# Designing a minibinder against an actinomycete carrier domain

How does a small protein cover a greasy patch of helix that has charged residues on every side? That was the problem posed by this site on a carrier domain-containing protein from Actinomycetes, where leucine, methionine and valine lie among acidic side chains, a histidine and a lysine.

Target sequence: MNSVEELCTLIGSRITWGRGEDAGSLDADTPLLEMGLVDSLAIMEIVAALHKEAGVALPDTEIVAANFRSPRALWDAIENLSGEGRK

Starting binder, 90 residues: SEELERAKEITEEAIEELEEAFEEFLEEYGDEIPEDDPDVQRFRRAIRFFRREEDEIDDEDFWRALMPWLIEFLIELLIRLFEKAAEALQ

The predicted pose of the binder on its target:
């Protein structure tokens, strides 16, 4: 996973938009929870896609609603896993 | 690994019991629930998700992280369905 834009594409392809609108036009600040675009099932599908497509294994403690409120929130959580902040 | 196989086996057994309970619920109370009820649709979608991913993901940490989420999600859906049926019967 090399950019937040790749994450947006991954999330968009797993969300059911209901109308076949431009699912690939999601941006990093789209309020996923507030707009009702994700529920617990969608979160599970996104977690599975991160594992299969990006090699990212989110630990159980990071599978929380706050990390899925937007693609940026999820991107920040992913970066914290690999970067583990400062040393 | 044996731990992965055991985790998948436990999850599979739980999912099968929940699916069986769901079908028994529909047999007994299906007339009280619309055919297009979103919780019915979500239950079936979650089962399809499990069946798809159990063959594609072999990561033990992944299954340990997701297993409680999936089971809890299905239990909550069943509880909501029973509540809807109880309300309809009042």

Every structure and every effect on binding here was computed by a predictive model, and none was measured.

The starting binder met the target with its second and third helices and the loop between them. Its F49, L66, L70 and F73 gathered around target M44, while its R42, R45 and E53 formed salt bridges with target D39, E45 and K52, respectively. A script chose the substitutions, making each new design from the best so far, the current lead.

Design 1. The binder received A to Y at position 46 and W to F at position 69. A46, in helix 2, had grazed target L41, and W69, in helix 3, had rested against target S40, I43 and I63. The substitutions were predicted to compromise affinity severely. No reliable pose emerged, so contacts could not explain the loss. Tyrosine may have been too bulky, but neither change was isolated.

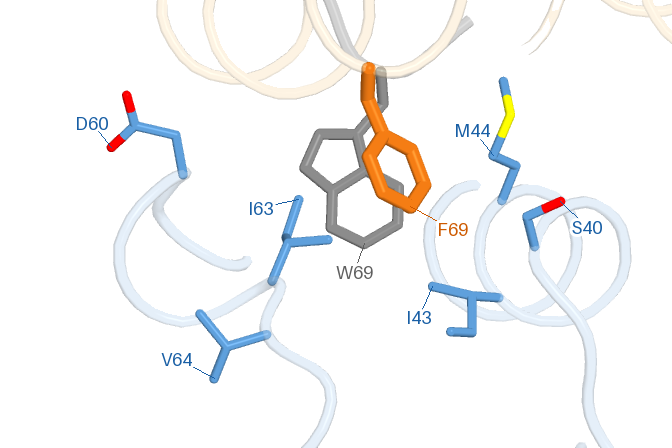
W to F at position 69 near target S40, I43 and I63, with the old side chain gray, the new one orange and target residues blue. Dashes in these pictures mark polar contacts in a single prediction; the description keeps to bonds found in a majority of the models.

Design 2. D to S at position 36 altered a loop residue that had no lasting contact with the target. Judged against the current lead, it conferred essentially no change in predicted binding. Serine made no lasting contact either, which probably explains the indifference. The starting design remained the lead.

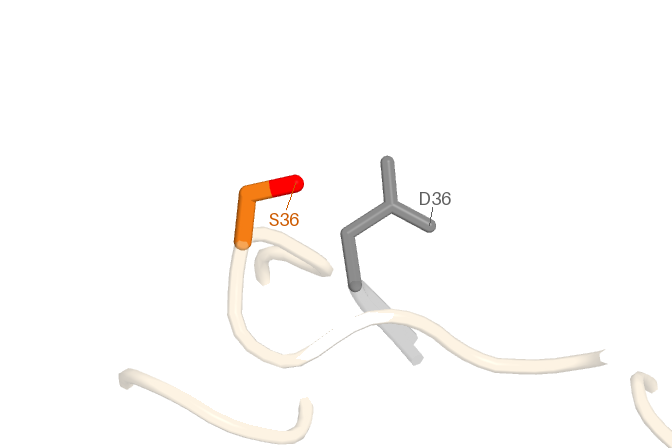
D to S at position 36, with no target residue near enough to draw.

Design 3. I to T at position 57 came with F to H at position 73. I57, in the loop, had touched target A48, H51 and K52, while F73, in helix 3, had covered target S40, L41 and M44. The pair left a weaker binder in the prediction. The complex could not be placed with confidence, though making two hydrophobic contacts more polar was a plausible cost.

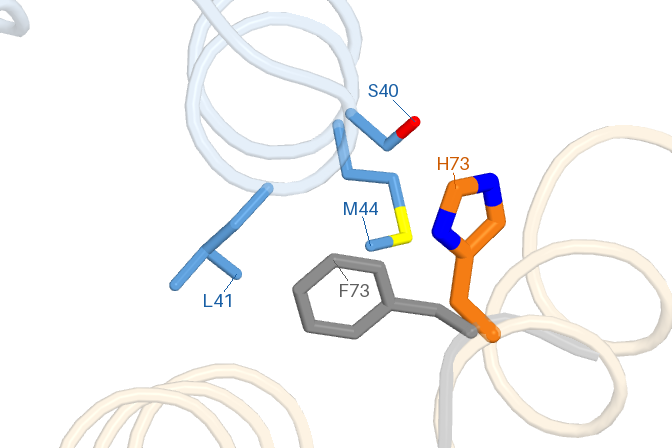
F to H at position 73, laid onto the earlier design's pose beside target S40, L41 and M44.

Design 4. W to R at position 69 replaced the ring lying against target S40, I43 and I63. The computed call: better, making this the current lead. R69 still touched target I63, and added a hydrogen bond to its backbone and a salt bridge with target D60. Arginine probably suited this spot by pairing a greasy stem with a charged, hydrogen-bonding tip. Elsewhere, binder A46 settled against target L41, and binder I57 eased away from target A48 and H51.

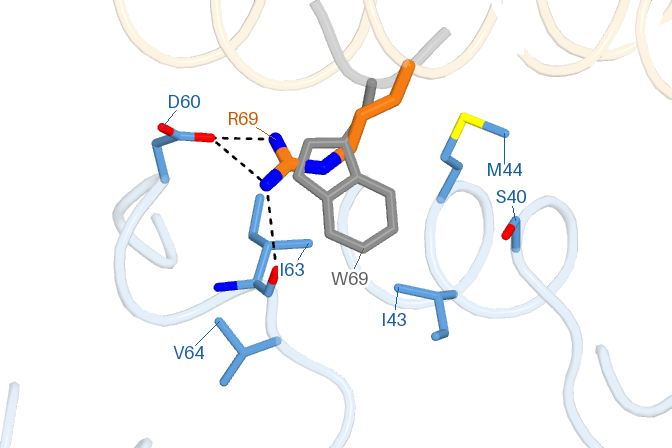
W to R at position 69, with target S40, I43, D60 and I63.

Design 5. This design combined E to A at position 56 and I to A at position 57. E56, at the end of helix 2, had formed a salt bridge with target K52, while I57 now only brushed target A48 and K52. The substitutions were predicted to spare affinity, and the lead stood. Neither alanine kept a steady contact, suggesting that the original side chains contributed little here.

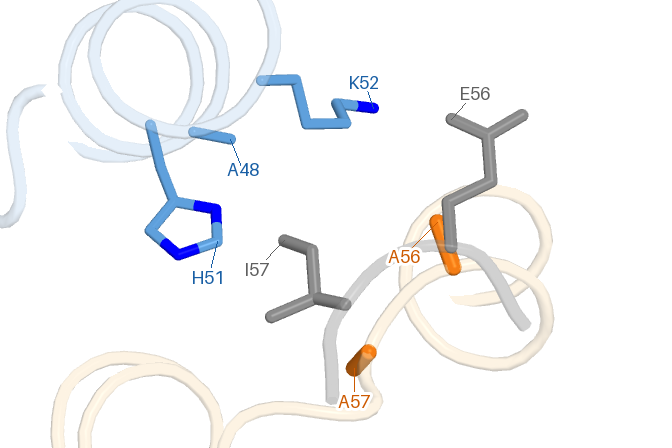
E to A at position 56 and I to A at position 57, with target A48, H51 and K52.

Design 6. R to N at position 42 accompanied L to Y at position 70. R42, in helix 2, had paired with target D39, and L70, in helix 3, had leaned on target M44. Against the current lead, these changes conferred greatly diminished predicted binding. There was no trustworthy pose to inspect. A lost salt bridge or crowding by tyrosine could have been responsible.

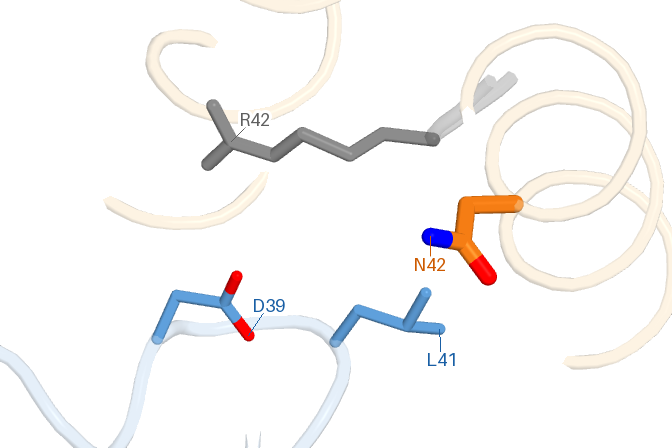
R to N at position 42, with target D39 and L41.

Design 7. The substitutions were E to D at position 53 and F to I at position 73. E53, in helix 2, had made a salt bridge with target K52, and F73 had spanned target S40, L41 and M44. They left the design a weaker binder, as modelled. D53 merely skimmed target A48, and I73 kept S40 and M44 but missed L41. Both replacements preserved the general chemistry, so lost reach may have been the trouble.

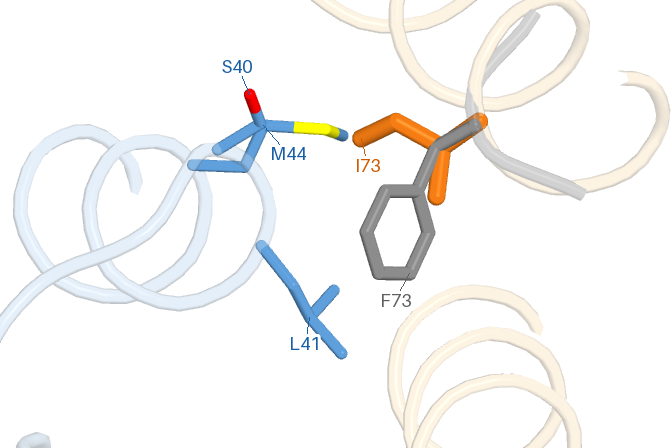
F to I at position 73, with target S40, L41 and M44.

Design 8. R to V at position 52 was paired with F to L at position 62. R52, in helix 2, had sat near the likewise positive target K52, and F62, in helix 3, had contacted target V47, A48 and H51. The predicted hold on the target was far tighter, and both were carried forward. V52 had no steady contact, and L62 touched only H51. Relief of charge repulsion, an easier fit for leucine, or both could explain the gain.

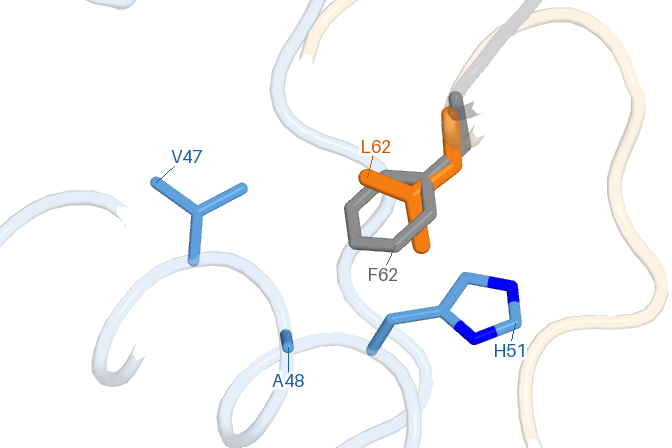
F to L at position 62, with target V47, A48 and H51.

Design 9. E to L at position 60 changed a helix 3 residue with no regular partner on the target. The substitution spared predicted affinity and was not kept. Leucine found no partner either, so the added hydrophobic surface apparently had nothing to cover.

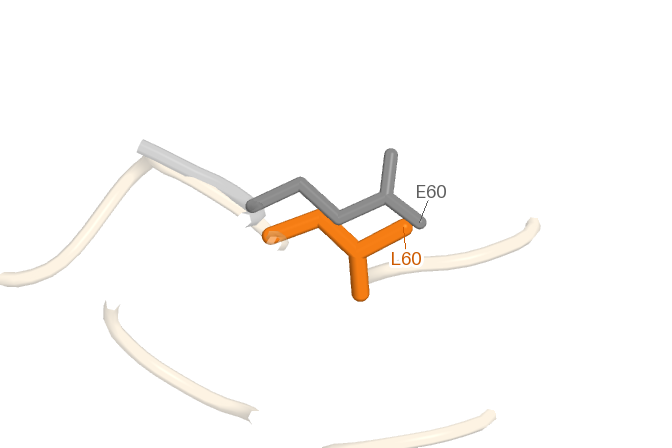
E to L at position 60, with no target residue within drawing range.

Design 10. L to F at position 62 came with R to K at position 69. L62 had touched target H51, while R69 had paired with target D60 and hydrogen-bonded to the backbones of D60 and I63. Relative to the current lead, the pair conferred diminished binding in the model. F62 reached target V47, A48, H51 and A57, so broader contact was no guarantee of improvement. K69 kept the salt bridge but lost the backbone bonds, a possible cause.

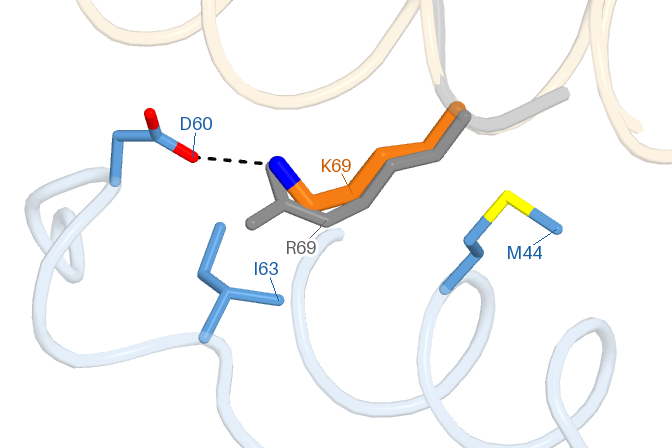
R to K at position 69, with target M44, D60 and I63.

Design 11. This design carried R to E at position 45 and P to R at position 68. Binder R45, in helix 2, had touched target L41 and formed a salt bridge with target E45, while P68, in helix 3, had no stable contact. The result was a stronger predicted binder and the new lead. Binder E45 only grazed L41, but R68 formed a salt bridge with target D60. Binder R42 and D59 gained contacts with target L41 and A57, respectively, and binder D58 hydrogen-bonded to target H51. These gains, or removing a proline from a helix, may have outweighed the lost bridge.

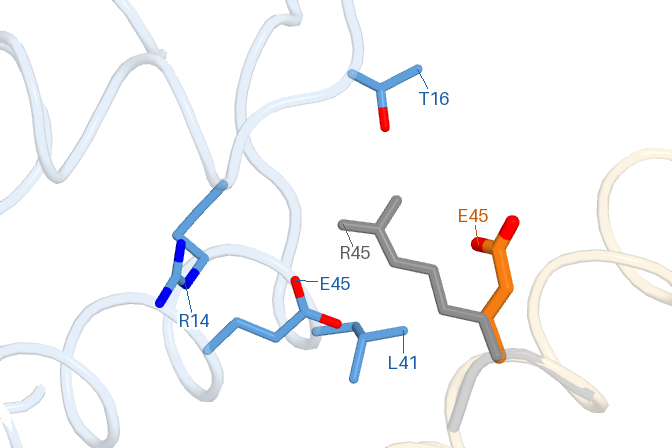
R to E at position 45, with target R14, T16, L41 and E45.

Design 12. R to F at position 69 exchanged the arginine that lay against target M44 and I63, paired with D60 and bonded to the target backbone. The model's call: worse. F69 retained the M44 and I63 contacts but none of the polar ones. Since this substitution came alone, it was good evidence that those polar interactions mattered.

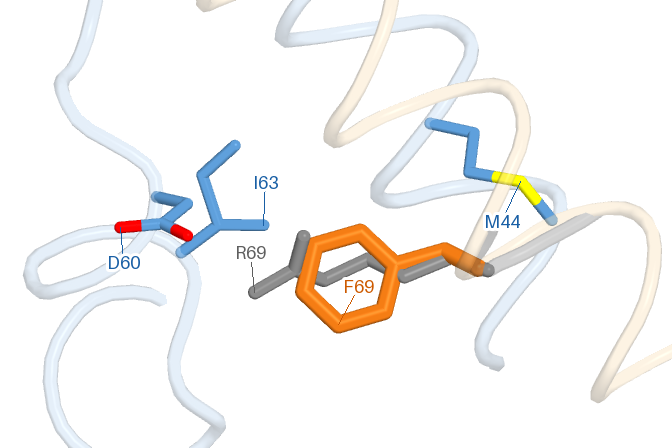
R to F at position 69, with target M44, D60 and I63.

Design 13. F to L at position 49 was joined by D to N at position 58. F49, in helix 2, had stretched across target L41, M44, E45 and A48, and loop residue D58 had hydrogen-bonded to target H51. The substitutions compromised predicted affinity. N58 preserved its bond, whereas L49 reached only M44 and E45. Binder A46 and L62 also lost target L41 and V47, respectively, though binder I57 gained H51. Thinner coverage of the hydrophobic patch seemed the likelier cause.

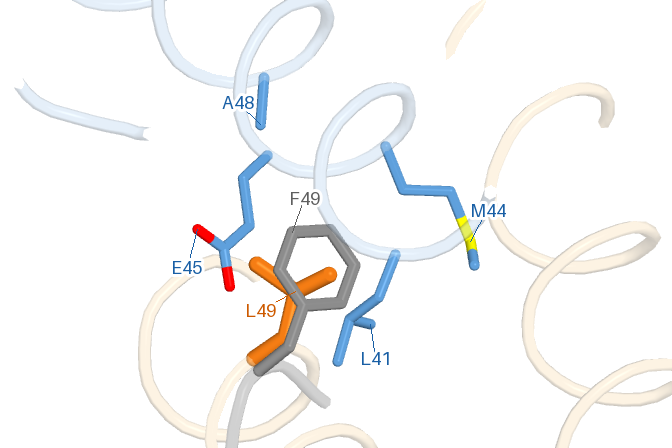
F to L at position 49, with target L41, M44, E45 and A48.

Design 14. The changes were D to L at position 59 and L to H at position 62. Loop residue D59 had rested on target A57, and L62 by now contacted target V47, H51 and A57. Judged against the current lead, they conferred much poorer computed binding. L59 scarcely reached A57, H62 lost it, and binder D58 no longer bonded to H51. Binder E56 gained a salt bridge with target K52, but the disturbed fit around the loop probably counted for more.

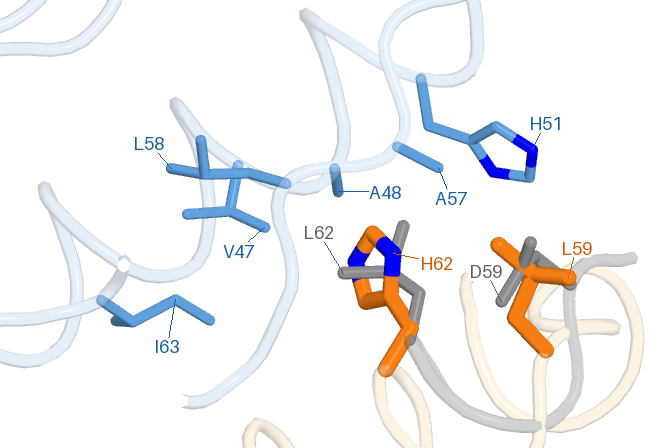
L to H at position 62 and D to L at position 59, with target V47, H51 and A57.

Design 15. L to H at position 62 was combined with R to K at position 69. L62 had met target V47, H51 and A57, and R69 had engaged target M44, D60 and I63. Together they left a far weaker predicted binder. H62 touched only H51, and K69 lacked the backbone hydrogen bonds. Binder D58, D59 and L66 also lost contacts, suggesting that the damage spread beyond the substituted positions.

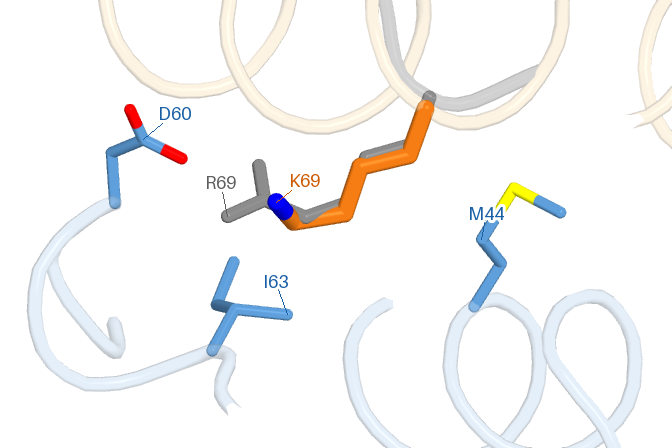
R to K at position 69, beside target M44, D60 and I63.

Design 16. D to L at position 58 came with R to W at position 69. D58 had hydrogen-bonded to target H51, and R69 to the backbones of target D60 and I63. The expected effect on the binder's hold: far looser. L58 lay against H51 without bonding. W69 touched target S40, I43, M44 and I63 and bonded to the S40 backbone, but gave up D60. The extra packing apparently could not replace the lost polar interactions.

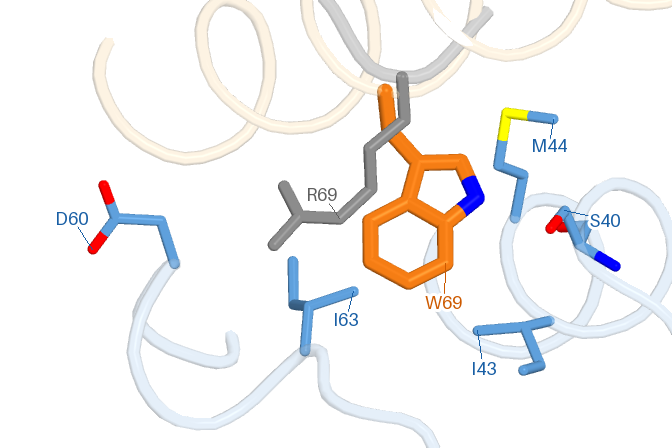
R to W at position 69, with target S40, I43, M44, D60 and I63.

Design 17. Helix 3 received A to S at position 65 and L to S at position 66. A65 had touched target D60, and L66 had covered target M44, V47 and A48. The substitutions were predicted to compromise affinity. S65 stayed against D60, but S66 only brushed M44 and V47, so the missing leucine bulk was the more likely cause.

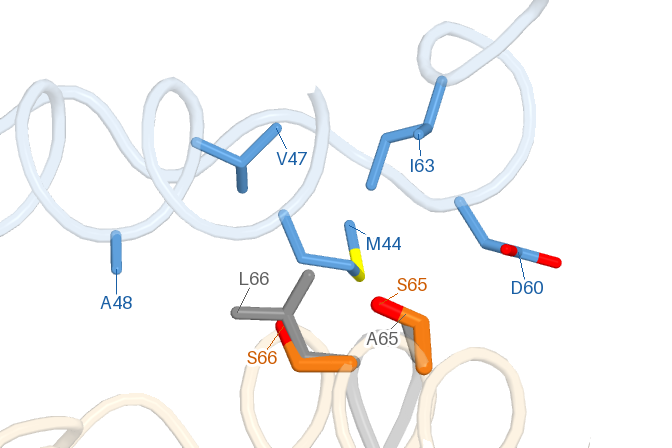
L to S at position 66 and A to S at position 65, with target M44, V47, A48 and D60.

The best overall was design 11, with a confidently modelled interface and far better predicted binding than the start. It carried R to E at position 45, R to V at position 52, F to L at position 62, P to R at position 68 and W to R at position 69.

Final sequence: SEELERAKEITEEAIEELEEAFEEFLEEYGDEIPEDDPDVQRFREAIRFFRVEEDEIDDEDLWRALMRRLIEFLIELLIRLFEKAAEALQ

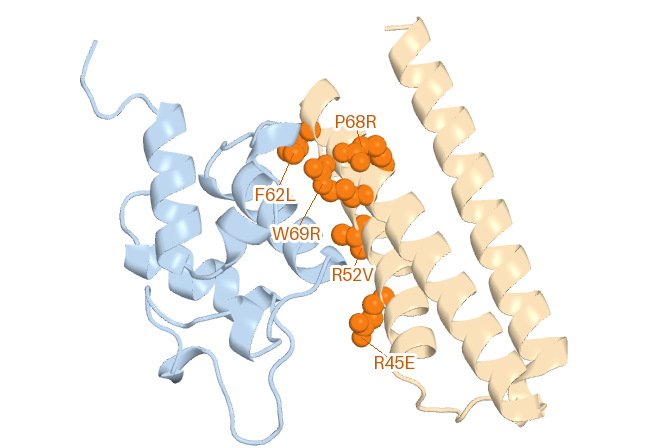
The final complex, with the target pale blue, the binder pale orange and side chains that differ from the start as orange spheres.

The predictions favored a hydrophobic center over target L41, M44, V47 and A48, built from phenylalanines at binder positions 49 and 73 and leucines at 66 and 70. Leucine was also preferred at position 62, beside a hydrogen-bonding residue at 58 facing target H51. These preferences came from paired substitutions, so each remains an inference.

Around that center, the clearest preference was arginine at binder position 69, which engaged both target D60 and the nearby backbone. The best design also set R68 against target D60, R42 against target D39 and E53 against target K52, with no positive charge at binder position 52. Positions 36, 56, 57 and 60 tolerated the changes in designs 2, 5 and 9. On the same predicted evidence, a binder should avoid smaller or polar residues in the center, tyrosine at 46 or 70, histidine at 62, and lysine or an aromatic ring at 69.